# Tuning a minibinder against a DUF551 domain-containing protein

The starting design was a 78-residue minibinder that lay against a DUF551 domain-containing protein by way of its first two helices and the loop between them. Every structure and outcome described here was computed, and none has been tested by experiment.

Target sequence: MKLKDIVSQLANRMNQPHVIEVYLRQVYAKGFVDGTKQSPWISVKDRVPIPIIEAIDGNEYGSIDVLGAIQNSYGDYDYYICRYWGYNKEYRWENGITPDYWMPIPKFN

Starting binder sequence: MSEEKALELGRFLLEGAEQAKDILEEPDPDEGNRDYAREVAEIVKRALRKVPAISPEVAELKREVERVLRKAERLLAQ

Predicted structure:
């Protein structure tokens, strides 16, 4: 999935796709140019989004939606909207989409 | 809520509070990650009220979550 596709998915949830694209491009460029600053990307080896929001049926807890990145065989990244779930000591990523890194979806005013 | 379920939820809430604190303790944290940490801390705080202190172990876990939340809240105030 390409960056433009992720922006379109976020637009369906946030109604401001051009603002999302500008933010994501700025985060990407900042990470590239200023490699010593703290990246917004979080490795799933360090942290997962915490599944603390109760599902409607009360049997599962899910995280907020996050932006996930999975490295492809070419060394580039594909991006997905991801969510982490917990139930009865079992943990899974929604739809089996298991990112290598995640970050919060930007909020726009 | 059973004790096992209360402990499971309390442990998730502790992990959430610690995640918020750890993000806020990083040097020069990203503004978006600070906002995420704030949101997580607020969700944890509200959800903790729903966990009954049905055993000494659950009560101790709830107090630990509250202690970590106070650290996160202090970092957010700065």

Along binder helix 1, L9, F12 and L13 rested on target Y61, Y91 and I52, respectively, and binder Q19 hydrogen-bonded to the backbone of target V48. In the binder's loop, E26 formed a salt bridge with target R47, and D30 met target P40. On binder helix 2, N33 touched target P104, Y36 lay against target I64, W102 and P104, E39 paired with target K107, and I43 covered target I52 and I53.

Each round mutated the baseline, the best design so far, and was judged against it. All mutated residues belong to the binder.

## Round 1: Q19M/N33Y

Q19M replaced a glutamine that touched target R47 and I50 and bonded to the V48 backbone, while N33Y enlarged the residue on target P104. The variant was predicted to bind worse. It could not be placed reliably on the target. Losing the glutamine's amide may have mattered, but either mutation could be responsible.

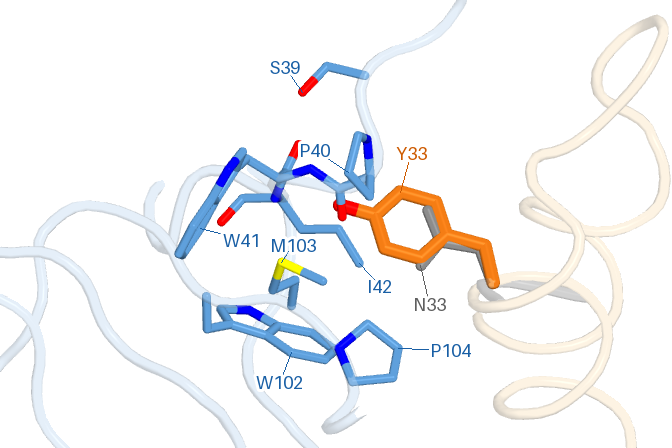
N33Y overlaid on the earlier design's pose near target P40, I42 and P104, with the old side chain gray, the new one orange and target residues blue. Only one of the repeated predictions is pictured each time, with dashes for its possible hydrogen bonds; only those that persist from model to model count as bonds in the text.

## Round 2: N33W/I43F/V44I

These mutations added bulk to helix 2, where N33 met target P104, I43 covered target I52 and I53, and V44 grazed I52. Predicted affinity fell. No dependable binding arrangement emerged, so crowding of this face is only a possible explanation.

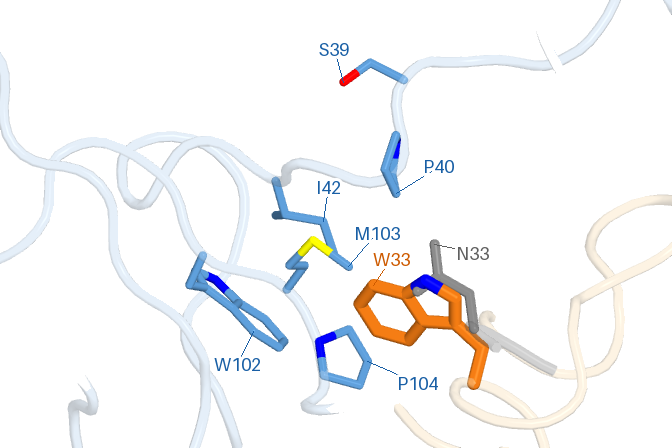
N33W beside target P40, I42, W102 and P104.

## Round 3: F12L/I23W/E39Q

F12 had rested on target Y91, I23 had brushed target R47, and E39 had paired with target K107. The calculation disfavored the combination and left its position uncertain. Glutamine cannot preserve a salt bridge, although that loss cannot be separated from the two changes in size.

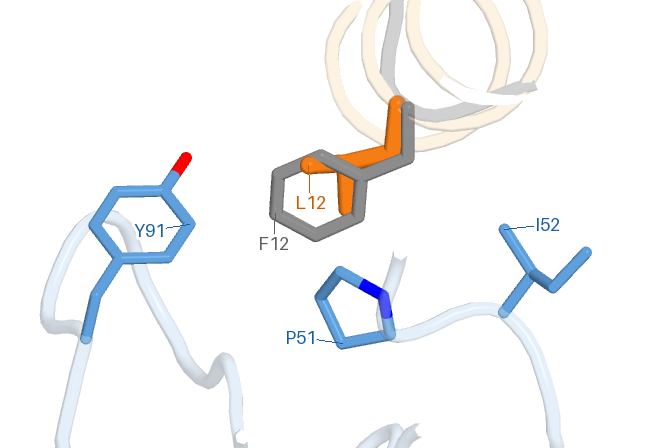
F12L laid onto the earlier design's pose, with target P51, I52 and Y91.

## Round 4: Q19F/D35L/E39S

Q19 had bonded to the backbone of target V48 and E39 had paired with target K107, whereas D35 had no consistent partner. This variant was expected to be a weaker binder. Its contacts could not be read with confidence, but removing both the amide and the charge that engaged the target is a plausible cause.

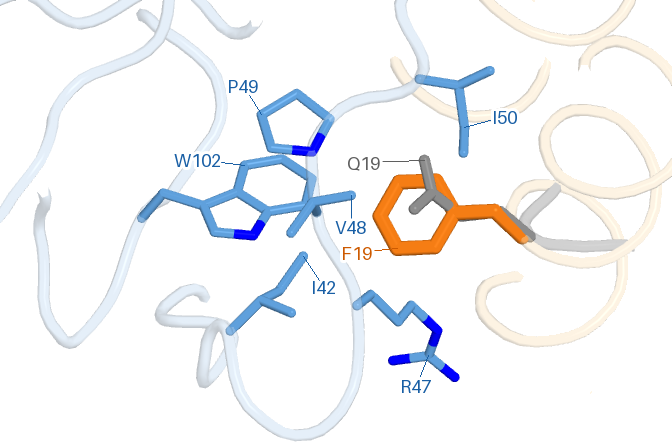
Q19F superimposed on the earlier design's pose, near target R47, V48 and I50.

## Round 5: L9W/G16M

Larger side chains replaced L9, which leaned on target Y61, and G16, which only just reached target I50. The pair was predicted to be deleterious. No clear pose resulted. Glycine lets a helix approach a surface closely, so methionine may have lacked room, though the tryptophan could equally be at fault.

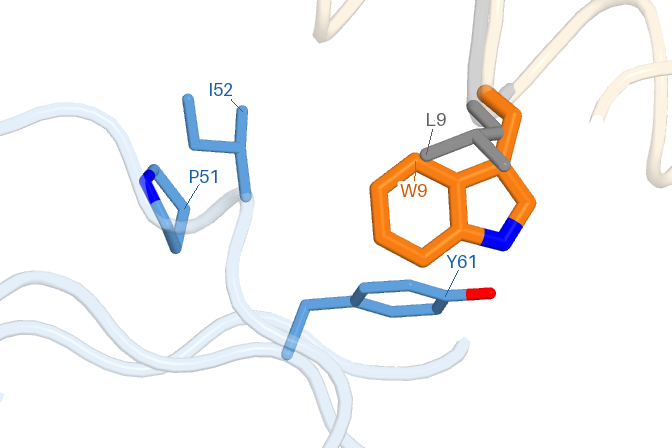
L9W on the earlier design's pose, beside target P51, I52 and Y61.

## Round 6: E8S/L9R/D30P

E8 had skimmed target N88 and K89, L9 had leaned on target Y61, and D30 had met target P40. Predicted affinity rose sharply, and the variant became the baseline.

R9 kept the contact with target Y61 and added a hydrogen bond to the backbone of target I52. P30 lay against target Q38 and P40, while S8 only grazed Y61. Elsewhere, binder F12 gained target P51 and G86, and binder E15 gained target I50. Arginine offers both an aliphatic stem and a hydrogen-bonding tip, and proline may have steadied the loop, but this round alone cannot divide the credit.

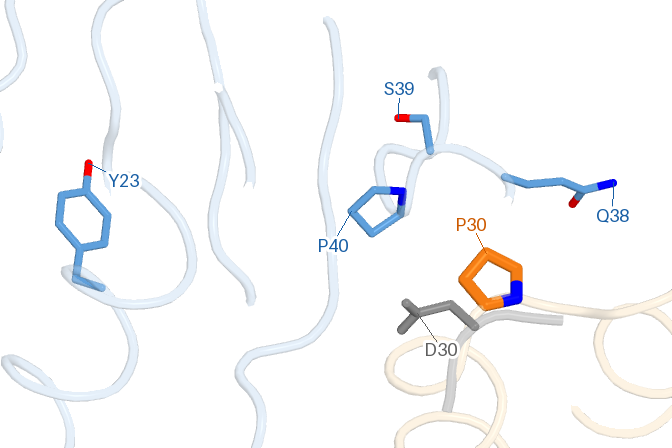
D30P beside target Q38, S39 and P40.

## Round 7: I23K

Lysine replaced I23, which now sat against target R47. The variant was predicted to bind far worse. It had no reliable placement, and a likely reason is that a positive charge beside the arginine turned a packing contact into a repulsive one.

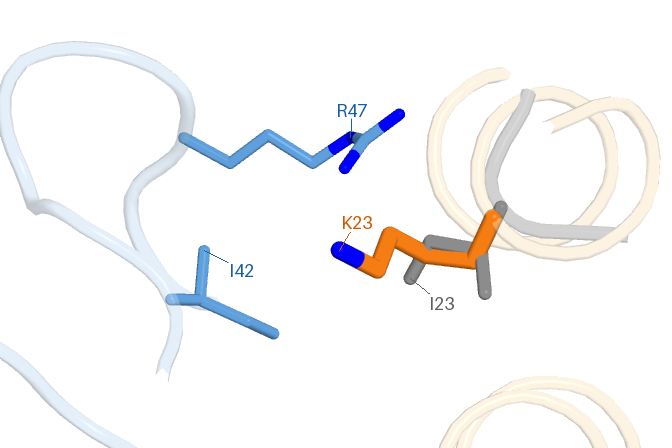
I23K overlaid on the earlier design's pose, with target I42 and R47.

## Round 8: S8I/F12I

Isoleucine replaced both S8, which grazed target Y61, and F12, which touched target P51, Y61, G86 and Y91. The result was expected to be a stronger binder, and both mutations were carried forward.

I8 reached target Y87 and N88, and I12 settled against target I50, P51 and Y91. On helix 2, N33 picked up target P104 and I43 picked up target I64. Added nonpolar surface at position 8 may have helped, as may a more compact residue at 12.

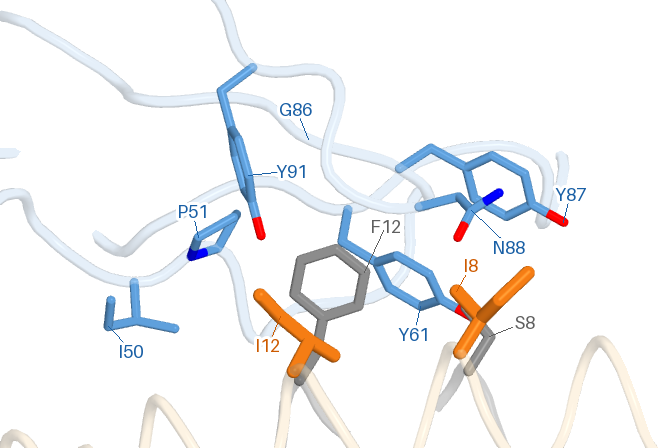
S8I and F12I among target I50, P51, Y87, N88 and Y91.

## Round 9: E15R/I23E

E15 had lain against target I50, and I23 against target R47. The calculation disfavored this pair. E23 formed a salt bridge with R47, but R15 scarcely reached I50, and binder I8, R9 and I12 lost target N88, Y61 and I50, respectively. The new charge pair and gains at binder I12 and Y36 apparently did not offset the lost packing along helix 1.

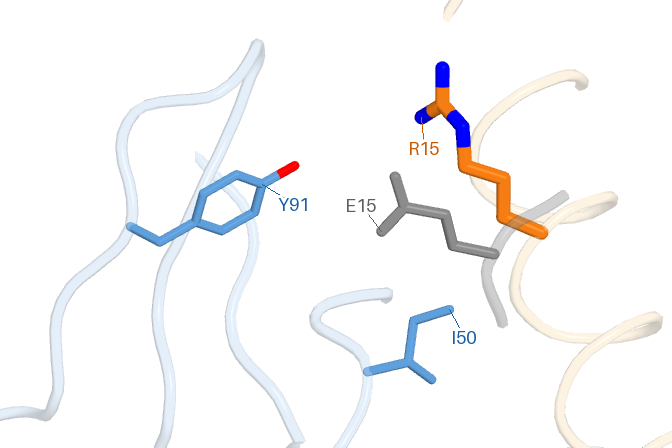
E15R near target I50 and Y91.

## Round 10: R9I/Q19M/P29A

In the baseline, R9 bonded to the target backbone at I52, and Q19 did so at V48 and I50. P29 had no lasting contact. Predicted affinity fell steeply, and no trustworthy pose was found. Neither isoleucine nor methionine can reproduce those side-chain hydrogen bonds, which may explain the loss.

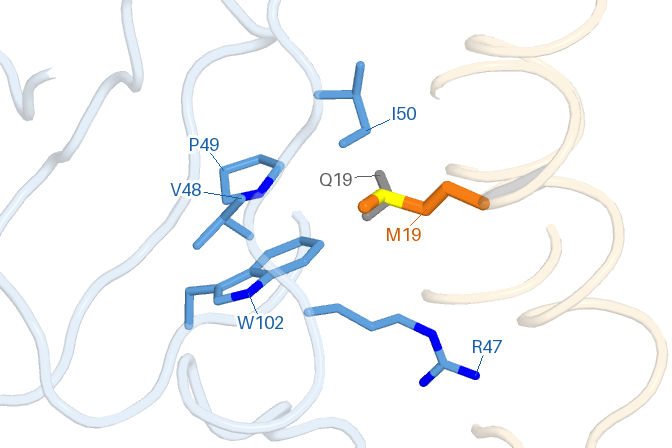
Q19M laid onto the earlier design's pose, beside target R47, V48 and I50.

## Round 11: R9L

This mutation restored the starting leucine in place of the arginine that touched target Y61 and bonded to the I52 backbone. It was predicted to be strongly deleterious.

L9 still met Y61, but the hydrogen bond was gone. Binder I12 shifted from target I50 and P51 to I52, and binder Q19 lost its bond to I50. The arginine therefore seems to help position helix 1, and it probably contributed to the gain in round 6.

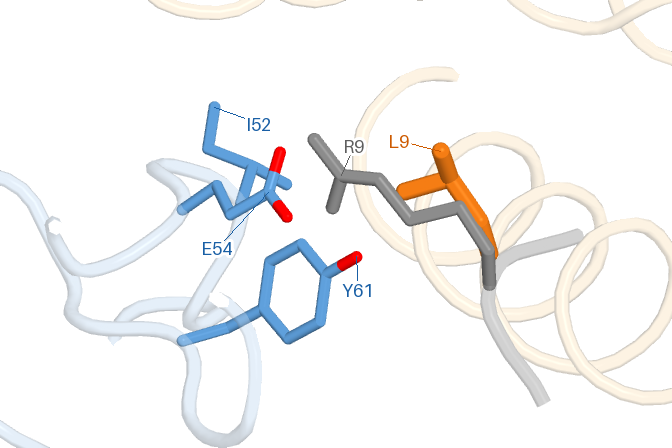
R9L with target I52, E54 and Y61.

## Round 12: L13V/E15M/I23Q

L13 had made only light contact with target I52, while E15 rested on target I50 and I23 on target R47. The variant was expected to be a much weaker binder. With its placement uncertain, contacts offer no explanation. Valine's low helix propensity and the added polarity at position 23 are both candidates.

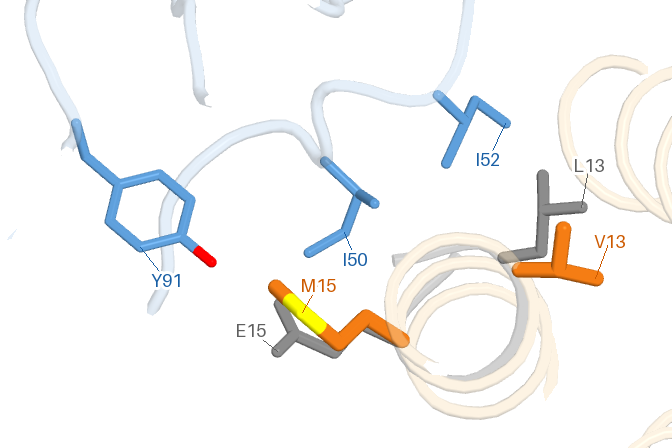
L13V and E15M near target I50, I52 and Y91.

## Round 13: R9F

An aromatic ring replaced the arginine that engaged target Y61 and the I52 backbone. The variant was predicted to bind worse. F9 kept Y61 without the hydrogen bond, and binder I12 again traded target I50 and P51 for I52. The penalty was smaller than with leucine, perhaps because a ring suits the tyrosine better, but packing alone did not appear to replace arginine.

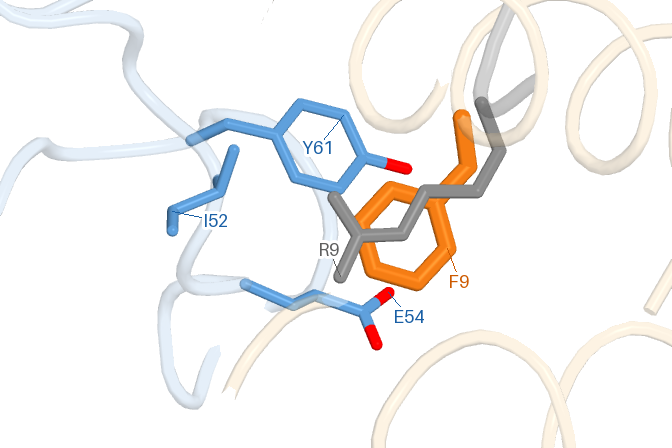
R9F beside target I52, E54 and Y61.

## Round 14: E15L

Leucine replaced the glutamate lying against target I50. The mutation was predicted to be neutral, and the baseline kept E15. L15 made the same contact, which suggests that this position works through the carbon portion of its side chain and does not need a negative charge.

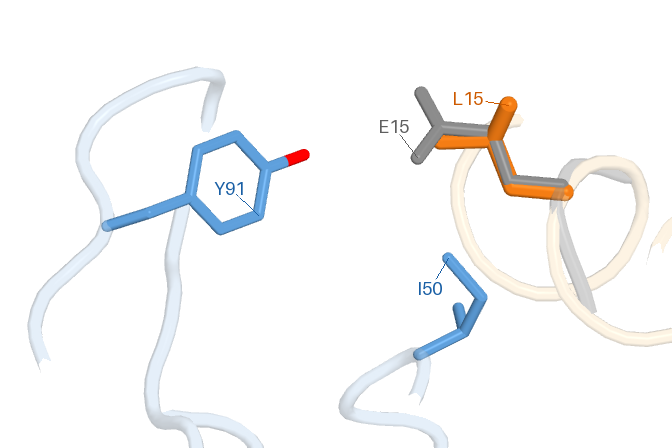
E15L next to target I50 and Y91.

## Round 15: D22W/P27H/Y36W

D22 and P27 had brushed target R47 and Q38, respectively, and Y36 had lain on target I64, W102 and P104. Predicted affinity fell. W22 pressed against R47, W36 added target P49 to the tyrosine's contacts, and H27 found no stable partner. Binder I12 meanwhile lost target I50 and P51, so the larger rings may have gained local contact at the expense of the fit elsewhere.

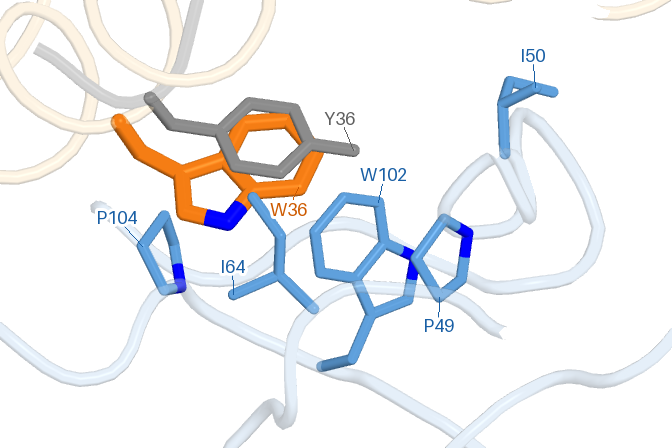
Y36W among target P49, I64, W102 and P104.

## Round 16: I23V/D28A

Smaller residues replaced I23, on target R47, and D28, at the edge of target Q38. The pair was disfavored by the calculation. Both local contacts persisted, so they do not explain the result. Farther away, binder I8 lost target Y87 and N88 and binder I12 lost target I50, which may have outweighed gains such as a salt bridge from binder K5 to target E54.

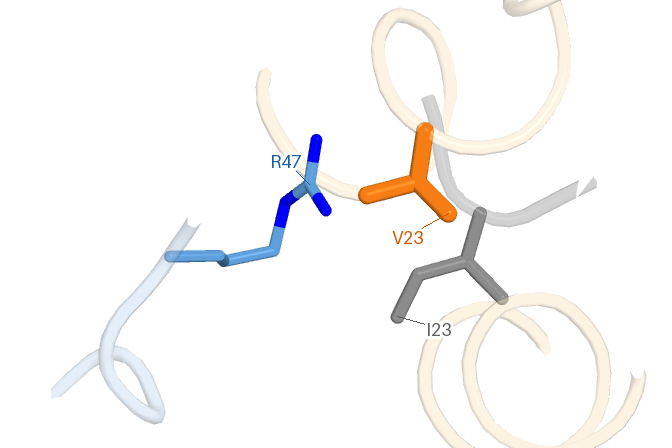
I23V beside target R47.

## Round 17: Q19Y

Tyrosine replaced the glutamine that touched target I50 and bonded to the backbones of V48 and I50. The variant was predicted to bind far worse.

Y19 lay against target R47 and I50 and kept the bond to V48, but not the one to I50. Binder I8, R9 and I12 each lost a partner, despite gains that included a bond from binder Y36 to the I50 backbone. A glutamine amide can donate and accept through separate atoms, a geometry the bulky phenol probably could not match.

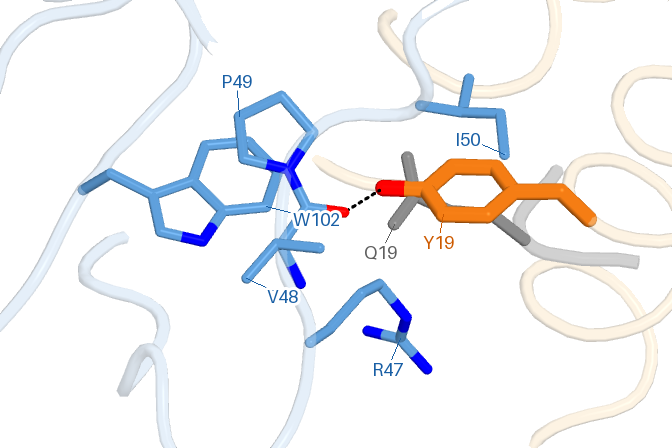
Q19Y with target R47, V48, P49 and I50.

## Round 18: G32V

G32, in helix 2, had only just reached target P104. Valine there was predicted to be beneficial, and it joined the baseline. V32 nestled against target P40, P104 and P106. Proline rings present nonpolar surfaces, and the small branched side chain likely filled a space among them that glycine had left empty.

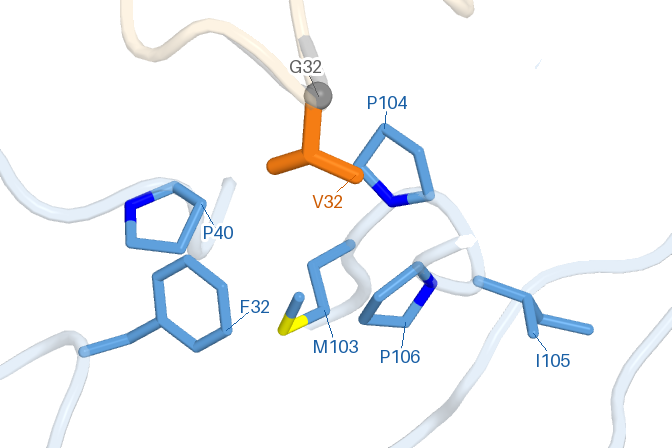
G32V among target P40, P104 and P106.

## Round 19: P30S/N33Y

P30 had rested on target Q38 and P40, while N33 touched target P40 and P104 and bonded to the P40 backbone. The variant was expected to be a weaker binder. S30 had no lasting contact, whereas Y33 kept the asparagine's interactions and added target I42. Lost proline packing is the simplest reading, although N33Y also appeared in the disfavored pair of round 1 and may share the blame.

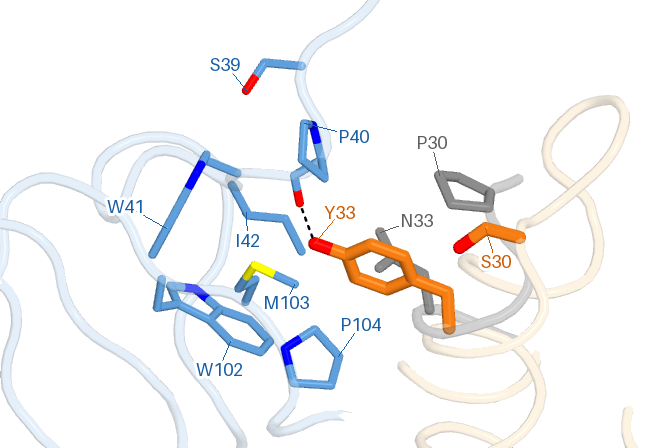
P30S and N33Y near target S39, P40, I42 and P104.

## The final design: E8I/L9R/F12I/D30P/G32V

The best design overall came from round 18 and carried the changes of rounds 6, 8 and 18. It was predicted to bind far better than the start, with a confidently modelled interface.

Final binder sequence: MSEEKALIRGRILLEGAEQAKDILEEPDPPEVNRDYAREVAEIVKRALRKVPAISPEVAELKREVERVLRKAERLLAQ

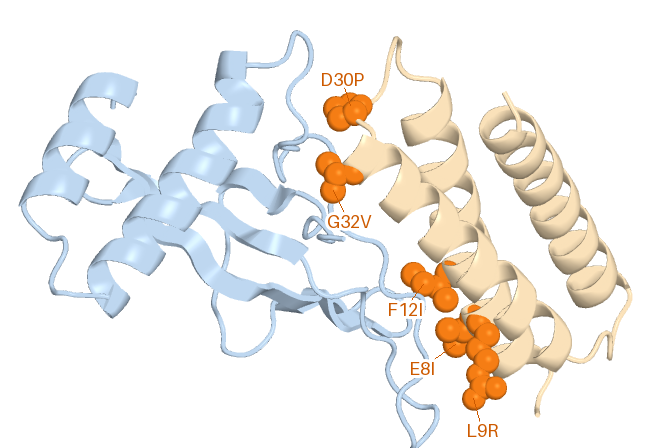
The whole final complex, with the target pale blue, the binder pale orange and the side chains that differ from the start as orange spheres.

## What this target wants from a binder

The predictions favor a binder that covers the target's proline- and isoleucine-rich loops with compact nonpolar side chains and reaches their backbone with polar ones. On helix 1, the clearest preferences are glutamine at 19, bonded to target V48 and I50, and arginine at 9, against target Y61. The arginine's bond to target I52 was seen in earlier baselines but not in the final model, so it may be only part of the reason. Isoleucines at 8 and 12 were favored together, facing target Y87 and N88 and target I50 and P51. Position 15 accepted glutamate or leucine, and no variant that replaced isoleucine at 23 was favored.

In the loop and helix 2, the predictions favor valine at 32 among target P40, P104 and P106 and, less directly, proline at 30. Binder N33 and Y36 cover the region around target P104, binder V40, I43 and V44 gather on target I52, and binder E26 and E39 pair with target R47 and K107, though none of these was mutated alone.

The predictions argue against a positive charge at binder position 23 beside target R47, a purely hydrophobic residue at 9, and replacing the amide at 19. Every variant that introduced an aromatic side chain was also disfavored, although most carried other mutations. Extra local contact was not enough when helix 1 lost its packing elsewhere.